# Shaping an antibody interface on an EthD family reductase

The surface this antibody Fv covers on an EthD family reductase from Streptomyces apricus centres on a helix rich in charged and aromatic side chains, bordered by loops and part of another helix. All structures and binding outcomes here come from computation, not experiment.

Target: MIKMVMTLKRREGMTHDEFTHYQRNVHRPLLMSIPEAEQYIRRFVVSYPVPVPNCPEPDYDSVVETWFDTMDDLNALLFSENFLKTVDPDHKNFVDLNSFGSIISEEEVVIGADLTG

Starting design: VH: EVQLQESGPSLVKPSQTLSLTCSVTGDSVDIGFWSWIRKFPGNKLEYMGYIDFLENTYYHPSLKSRISITRDTSKNQYYLQLNSVTTEDTATYYCARLSFSYWGQGTSVTVSS VL: DIVLTQSPATLSVTPGDSVSLSCRASQSVESDLHWYQQKSHESPRLLIKYASRLASGIPSRFSGSGSGTDFTLSINSVETEDFGMYFCQQSYDEPTTFGGGTKLEIK

Structure prediction before any mutation:
């Protein structure tokens, strides 16, 4: 199981709420519209920062986590023609590409392993 | 520092087109989402729709056949056009940027013969 | 459309009283519910965003709580400047919708 983590900062001039609206209602449906997303994504989570009193403004407006079974599955999505020509270019419409960050990772669950019902 | 100001006619006859302008200062309509909202007699608020920085529009389904929202970035303005008005379109019309932290002062429009 | 039902329609109180205003959504809106105040002849003013987060410049006597379908705006020790209309608004699903409002008036 491989997880890609992306940190996203809103483009200049956009409010946080406008960024959230765009990501939720425009970009996320665009990603989910391509067949590679359904085929390869196992879990997709977006985290939004919570204001903390007396702390600096967060460096980013959301963190996106995407799980894949294997590295090959991750590459099959990210290097697909659909992703490269339609999904990835949309990032410039709402993301500050100079502040974009990503890692590809494996999880080590230290507490809360096997959250089963 | 961001200010929005509605302008347009206060009286429109039934079956005519209502045209309103929102003038924006302290911010740019080149980015973001720019909305129209109206408040009916009896204090009911209705979200009408928006135009965004890519020229995409969203319109409330009940208005979709009659509404048009446009912008002019050179004048830093955006516009509402509502066709075929009836007395039920009598309301105070507001412009606002999405998240609704900034609203215009509102302009009262009466649709009457 | 997500329907927001506000209750009571009118709330008559004496300055210094504490009050709670209710907003109920026809389906879950998670925490994407916001509260506005509108005084006579003024534009709406954002009070609370995302159910419980106080907007900039809003007095701490205002607070919000709830998630899902049931939301509450609370005013601790109402001041004379607080009288007016209060609206809830959901941003979870398009179209964005508003509640019918609660009028807070002097007894």
């Amino acid at each position: 199981m491989i997880k890609m983590v992306m940190t996203l900062k809103r483009r200049e001039g956009m409010t946080h709420d406008e960024f959230t609206h765009y990501q939720r209602n425009v970009h996320r449906p665009l990603l989910m519209s391509i067949p590679e997303a359904e085929q390869y994504i196992r879990r997709f989570v977006v985290s939004y920062p919570v204001p903390v009193p007396n702390c600096p403004e967060p460096d980013y407006d959301s963190v996106v986590e995407t799980w894949f079974d294997t590295m090959d599955d991750l590459n099959a999505l990210l290097f697909s023609e659909n992703f490269l020509k339609t999904v990835d270019p949309d990032h410039k419409n709402f993301v500050d590409l100079n502040s974009f960050g990503s890692i590809i990772s494996e999880e080590e669950v230290v507490i809360g392993a096997d959250l089963t019902g | 520092e961001v200010q929005l100001q509605e302008s347009g006619p206060s009286l429109v006859k039934p079956s005519q087109t209502l045209s309103l302008t929102c003038s924006v200062t302290g911010d740019s309509v080149d980015i973001g989402f720019w909305s129209w909202i109206r408040k009916f007699p009896g204090n009911k608020l209705e979200y009408m729709g928006y135009i965004d920085f890519l020229e995409n529009t969203y319109y409330h389904p009940s208005l979709k056949s009659r509404i048009s929202i446009t912008r002019d970035t050179s004048k830093n303005q955006y516009y509402l056009q509502l066709n075929s008005v009836t007395t039920e379109d009598t309301a105070t019309y507001y412009c606002a940027r999405l998240s609704f932290s900034y609203w215009g002062q509102g302009t009262s429009v009466t649709v009457s013969s | 459309d997500i329907v927001l039902t506000q209750s009571p329609a009118t709330l008559s109180v004496t300055p210094g009283d504490s009050v709670s205003l209710s907003c109920r959504a026809s389906q879950s809106v998670e925490s994407d519910l916001h509260w506005y105040q509108q005084k006579s002849h003024e534009s709406p003013r954002l009070l609370i965003k995302y159910a419980s987060r106080l907007a900039s410049g809003i007095p701490s006597r205002f607070s919000g709580s709830g998630s899902g379908t049931d939301f509450t705006l609370s005013i601790n020790s109402v001041e004379t400047e607080d009288f007016g209309m209060y609206f809830c608004q959901q941003s979870y699903d398009e179209p964005t919708t508003f509640g019918g409002g609660t009028k807070l008036e002097i007894k």

Numbering runs sequentially along each chain. Antibody residues are marked heavy or light, and unmarked residues belong to the target. Each variant is built on the running best and compared with it.

## Along the central helix

Heavy L54Y replaces a CDR-H2 leucine resting on Y22 and N93, and light E94I replaces a CDR-L3 glutamate lying against H21. The predicted effect on binding is strongly unfavorable, so the starting design stays. No reliable pose emerges to show whether added bulk or lost polarity is responsible.

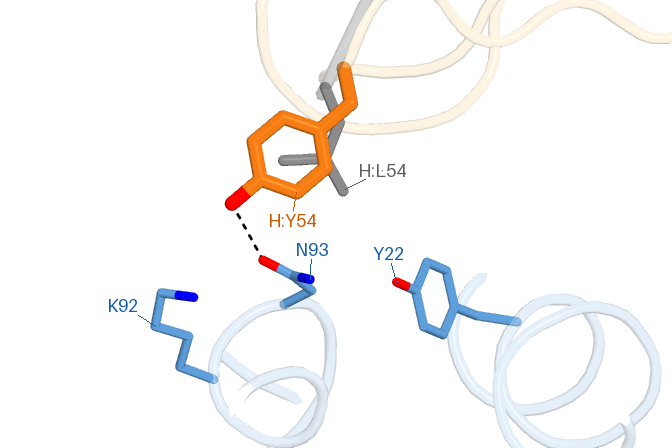
Heavy L54Y near target Y22, K92 and N93, with the old side chain gray, the new one orange and target residues blue. Only one of the repeated predictions is pictured each time, with dashes for its possible hydrogen bonds; only those that persist from model to model count as bonds in the text.

Light Y50L changes a CDR-L2 tyrosine that touches and hydrogen-bonds to D17. Predicted binding holds steady, and the running best is unchanged. Leucine makes no lasting contact, suggesting that this hydrogen bond contributes little at this stage.

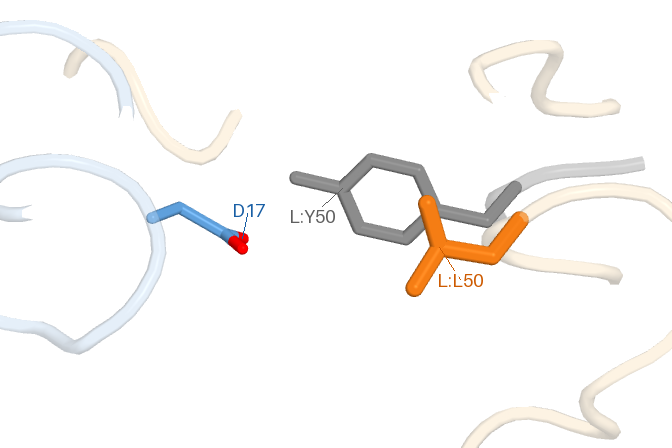
Light Y50L beside target D17.

Heavy L98M and heavy S99G alter CDR-H3, where leucine sits against E18 and H21 and serine against D17. Computed binding goes up, and both mutations are carried forward. Methionine keeps the same partners, while glycine only grazes D17. A flexible side chain and a freer backbone may fit the helix better, though neither mutation is tested alone.

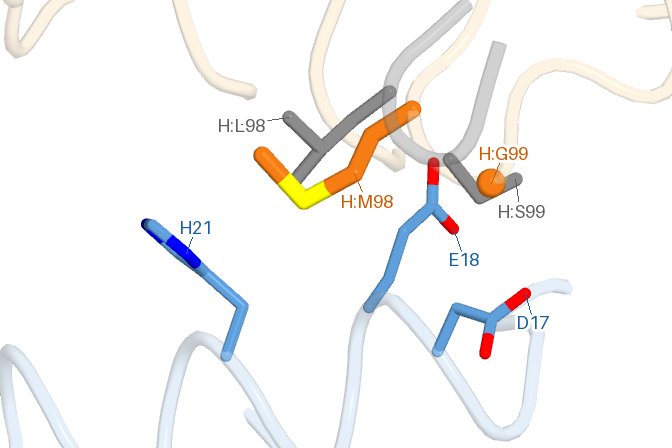
Heavy L98M and heavy S99G with target D17, E18 and H21.

Heavy F33K comes with light R53T. The CDR-H1 phenylalanine covers E18, H21 and Y22, with a backbone hydrogen bond to E18, and the CDR-L2 arginine leans on P51. The modelled effect is very unfavorable, and the pair is dropped. The complex cannot be placed with confidence; burying a lysine in an aromatic site is one possible cause.

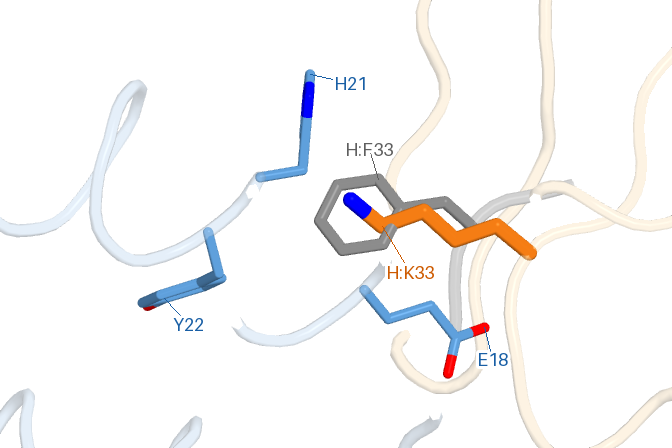
Heavy F33K with target E18, H21 and Y22.

## The flanking loops and charged rim

Heavy I31L reshapes a CDR-H1 side chain lying on R11, G13 and M14. The prediction is neutral, so isoleucine stays. Leucine reaches the same residues, suggesting that this loop accepts either branching pattern.

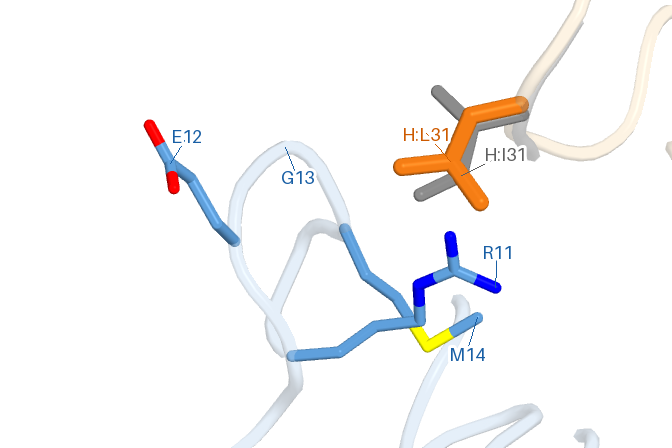
Heavy I31L beside target R11, E12, G13 and M14.

Heavy S101E changes a CDR-H3 serine with no stable target contact, while light D32E lengthens a CDR-L1 aspartate salt-bridged to R24. Predicted binding improves, making this variant the running best. Heavy E101 still lacks a steady partner, and light E32 keeps the bridge. Elsewhere, light Y50 gains contact with P51 and light R53 forms a salt bridge with E57. The longer acid may let the light chain settle differently, but the mutations' contributions cannot be separated.

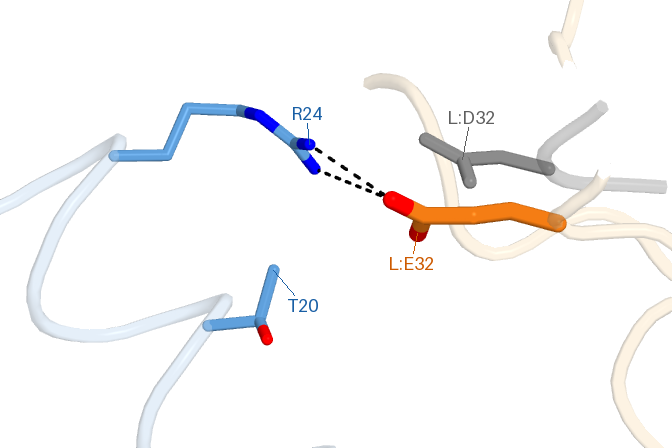
Light D32E with target T20 and R24.

## Around Y22 and R24

Heavy F53Y adds a hydroxyl to a CDR-H2 ring nestled against M14, Y22 and N93, and light S91L enlarges a CDR-L3 serine that just brushes R24. Computed binding falls sharply, and neither is kept. Tyrosine trades its packing for a hydrogen bond to the N93 backbone, while leucine skims D17 and R24. D17 gains contact with heavy M98 and a hydrogen bond from light H34, but loses its salt bridge to light K49. The new bonds apparently do not repay these losses.

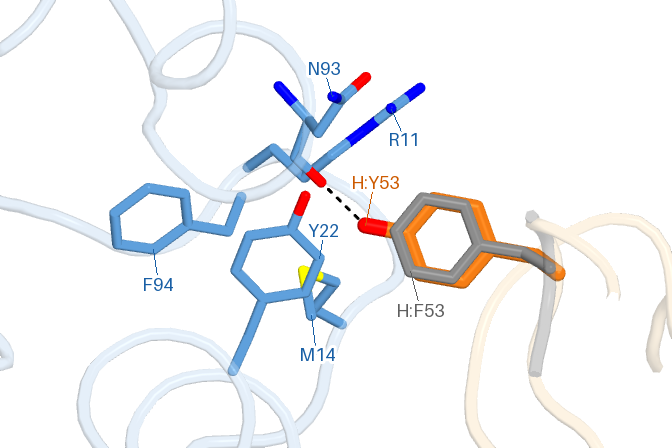
Heavy F53Y among target R11, M14, Y22, N93 and F94.

Heavy F53S removes that same ring, and heavy M98P replaces the methionine on E18 and H21. The expected effect is strongly unfavorable, so the running best stands. There is no dependable pose, but serine could leave a gap and proline could distort CDR-H3.

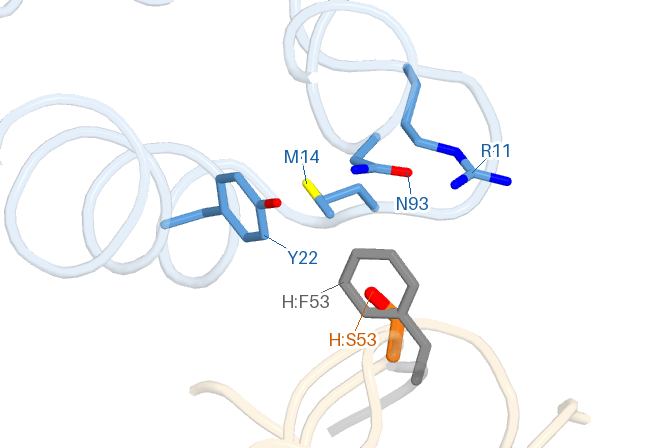
Heavy F53S, laid onto the earlier design's pose, with target R11, M14, Y22 and N93.

Heavy F33Y modifies the ring over E18, H21 and Y22, while light K49H replaces the framework lysine paired with D17. The prediction is unfavorable, and both are discarded. Tyrosine retains E18 and H21 but loses Y22, and the shorter, mostly uncharged histidine makes no persistent contact. Either loss could account for the result.

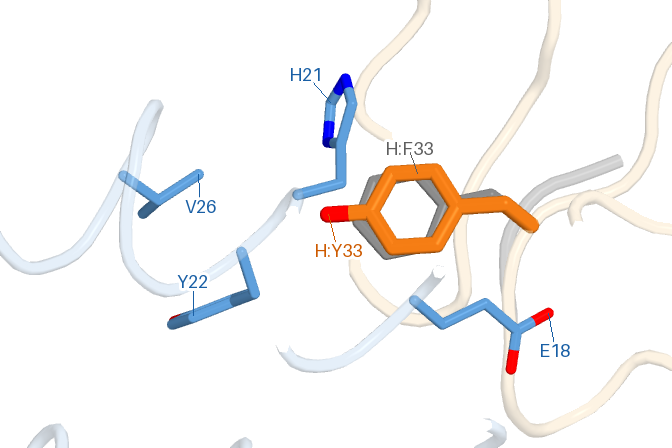
Heavy F33Y with target E18, H21, Y22 and V26.

Light E32I removes the acid paired with R24, and light Y92W enlarges a CDR-L3 residue that meets R24 through packing and a backbone hydrogen bond. Modelled binding deteriorates, leaving the running best in place. Tryptophan preserves both interactions and heavy R97 gains packing against E18, but isoleucine finds no regular partner. The missing salt bridge is the likeliest cost.

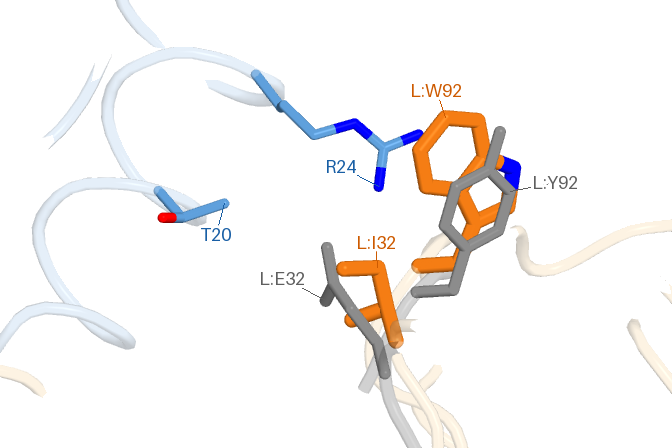
Light Y92W and light E32I with target T20 and R24.

## Where the loop meets E18

Heavy I31Q replaces the isoleucine on R11, G13 and M14, and heavy F33L replaces the ring on E18, H21 and Y22. Predicted binding drops steeply, so neither advances. Glutamine exchanges its packing for a hydrogen bond to R11. Leucine keeps the other contacts but, like tyrosine, loses Y22. Reduced nonpolar coverage plausibly explains the drop.

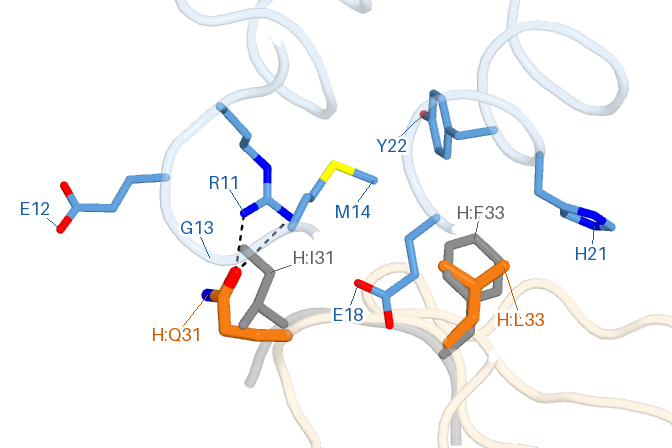
Heavy F33L and heavy I31Q with target R11, E12, G13, M14, E18, H21 and Y22.

Heavy G32H adds a side chain where CDR-H1 scarcely reaches E18. The computed effect is about nil, and glycine stays. Histidine touches and hydrogen-bonds to E18, heavy F53 reaches R11, and light E94 reaches N25. However, heavy I31 loses R11, G13 and M14, so gains and losses seem to cancel.

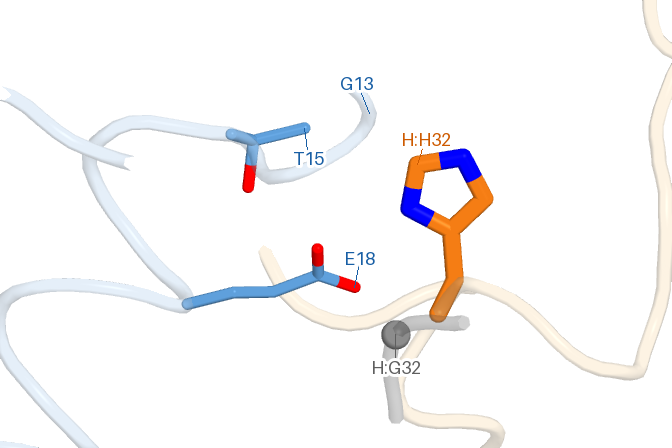
Heavy G32H with target G13, T15 and E18.

Heavy F53T takes the ring off M14, Y22 and N93, while heavy R97L replaces a CDR-H3 arginine that salt-bridges E18 and hydrogen-bonds to the G13 backbone. The prediction is strongly unfavorable, and the variant is set aside. Its pose is uncertain, though threonine offers less surface and a leucine side chain can make neither polar bond.

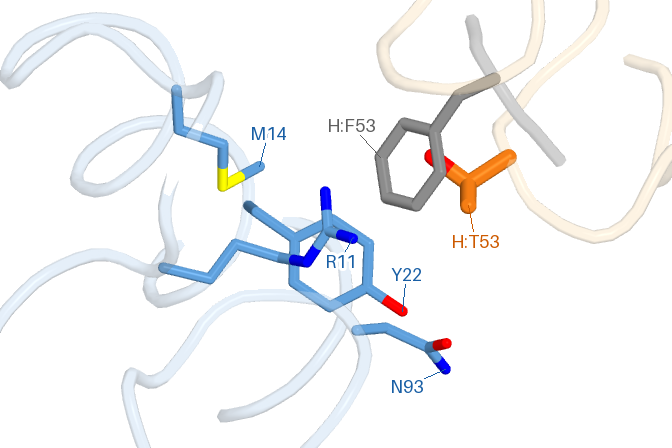
Heavy F53T with target R11, M14, Y22 and N93.

## The periphery and the helix's charges

Light E30L replaces a CDR-L1 glutamate that has no consistent target contact. Predicted binding improves, and this variant becomes the running best. Leucine settles against Y48, although light E94 stops packing against H21. A nonpolar side chain probably suits the target's aromatic ring better than an acid does.

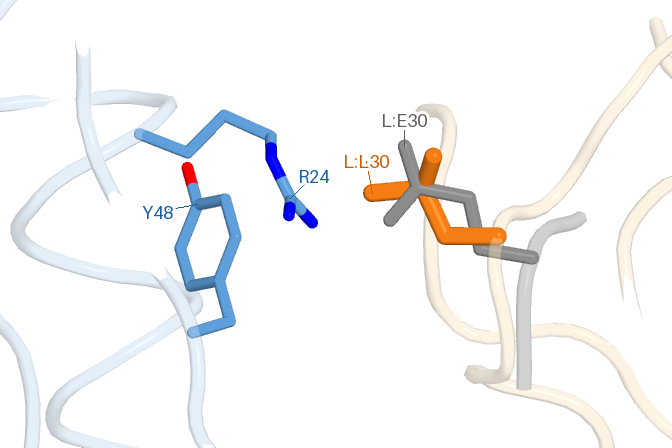
Light E30L with target R24 and Y48.

Light R53S shortens the arginine that touches P51 and pairs with E57, and light S91W enlarges the serine at the fringe of R24. Computed binding goes far down, so both are rejected. Serine keeps P51 but loses E57, tryptophan meets D17, and light E94 gains packing with H21 and N25. The lost salt bridge may matter, as may crowding, since both variants that enlarge light S91 fare poorly.

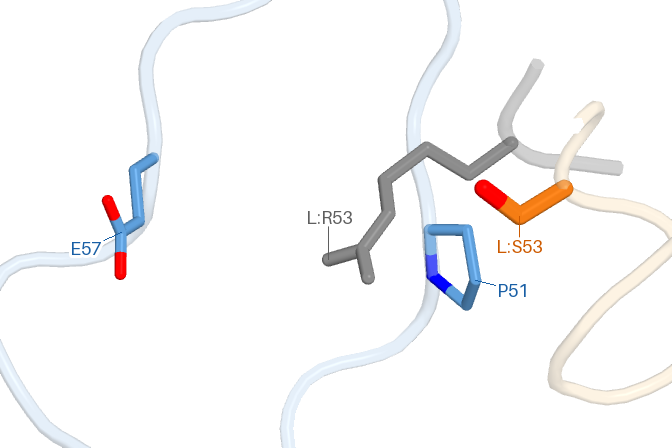
Light R53S with target P51 and E57.

Heavy L54R puts a charge where leucine touches Y22 and N93. The modelled effect is neutral, and leucine is retained. Arginine keeps only Y22, perhaps using its hydrocarbon stem in leucine's place.

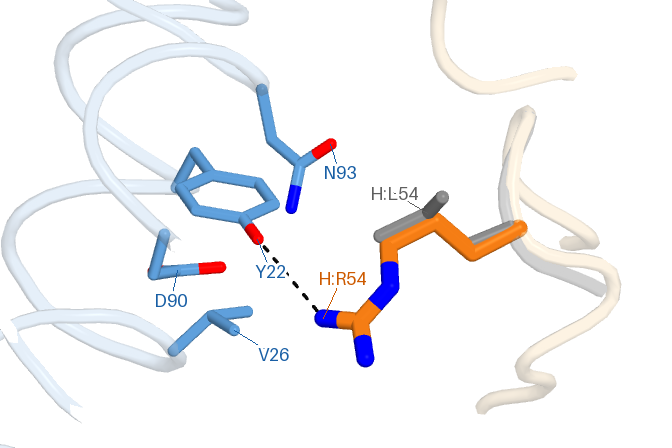
Heavy L54R with target Y22, V26, D90 and N93.

Heavy R97L removes the arginine engaging G13 and E18, this time alongside light Y92E, which replaces the tyrosine against R24. The prediction is strongly unfavorable, and the running best stands. No trustworthy pose explains it. Both variants containing heavy R97L fare very poorly, which implicates the arginine without isolating it.

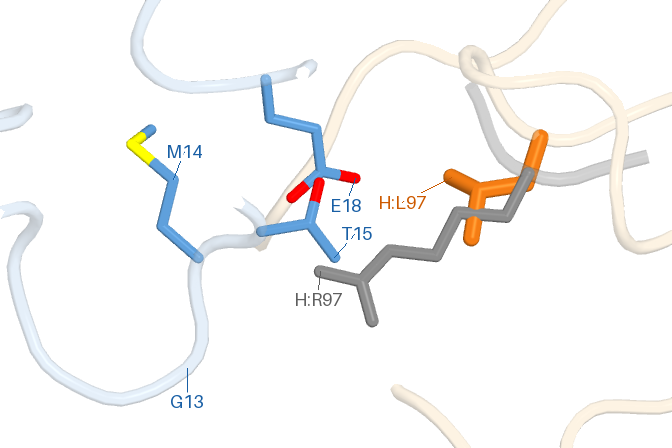
Heavy R97L with target G13, M14, T15 and E18.

## The whole interface

The overall best carries heavy L98M, heavy S99G, heavy S101E, light E30L and light D32E. It has a confidently modelled interface and is predicted to bind far better than the start.

Final design: VH: EVQLQESGPSLVKPSQTLSLTCSVTGDSVDIGFWSWIRKFPGNKLEYMGYIDFLENTYYHPSLKSRISITRDTSKNQYYLQLNSVTTEDTATYYCARMGFEYWGQGTSVTVSS VL: DIVLTQSPATLSVTPGDSVSLSCRASQSVLSELHWYQQKSHESPRLLIKYASRLASGIPSRFSGSGSGTDFTLSINSVETEDFGMYFCQQSYDEPTTFGGGTKLEIK

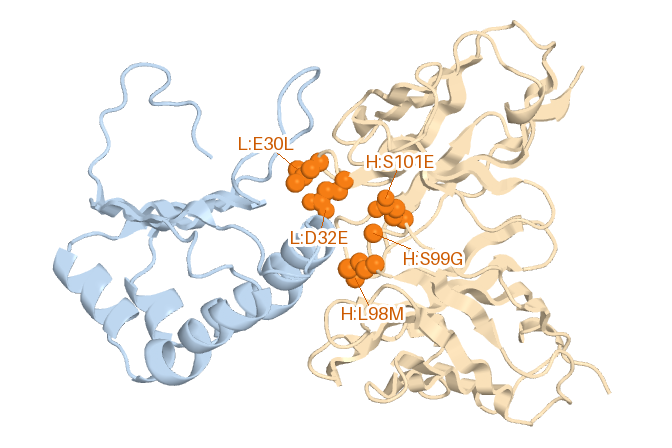
The final complex, with the target pale blue, the binder pale orange and side chains that differ from the start as orange spheres.

The predictions favor a nonpolar core: heavy F33 and heavy F53 around Y22, heavy M98 against E18 and H21 with heavy G99 beside it, and isoleucine or leucine at heavy 31. Around this core they favor complementary charges, pairing heavy R97 with E18, light K49 with D17, light R53 with E57 and light E32 with R24. An aromatic residue at light 92 also covers R24. Most of these preferences are inferred from paired mutations; only the gain from light L30, against Y48, is isolated.

Light 50 and heavy 54 allow some variation. The predictions argue against shrinking the core phenylalanines or making them polar, breaking the salt bridges, enlarging light S91, and giving up established packing for a new hydrogen bond.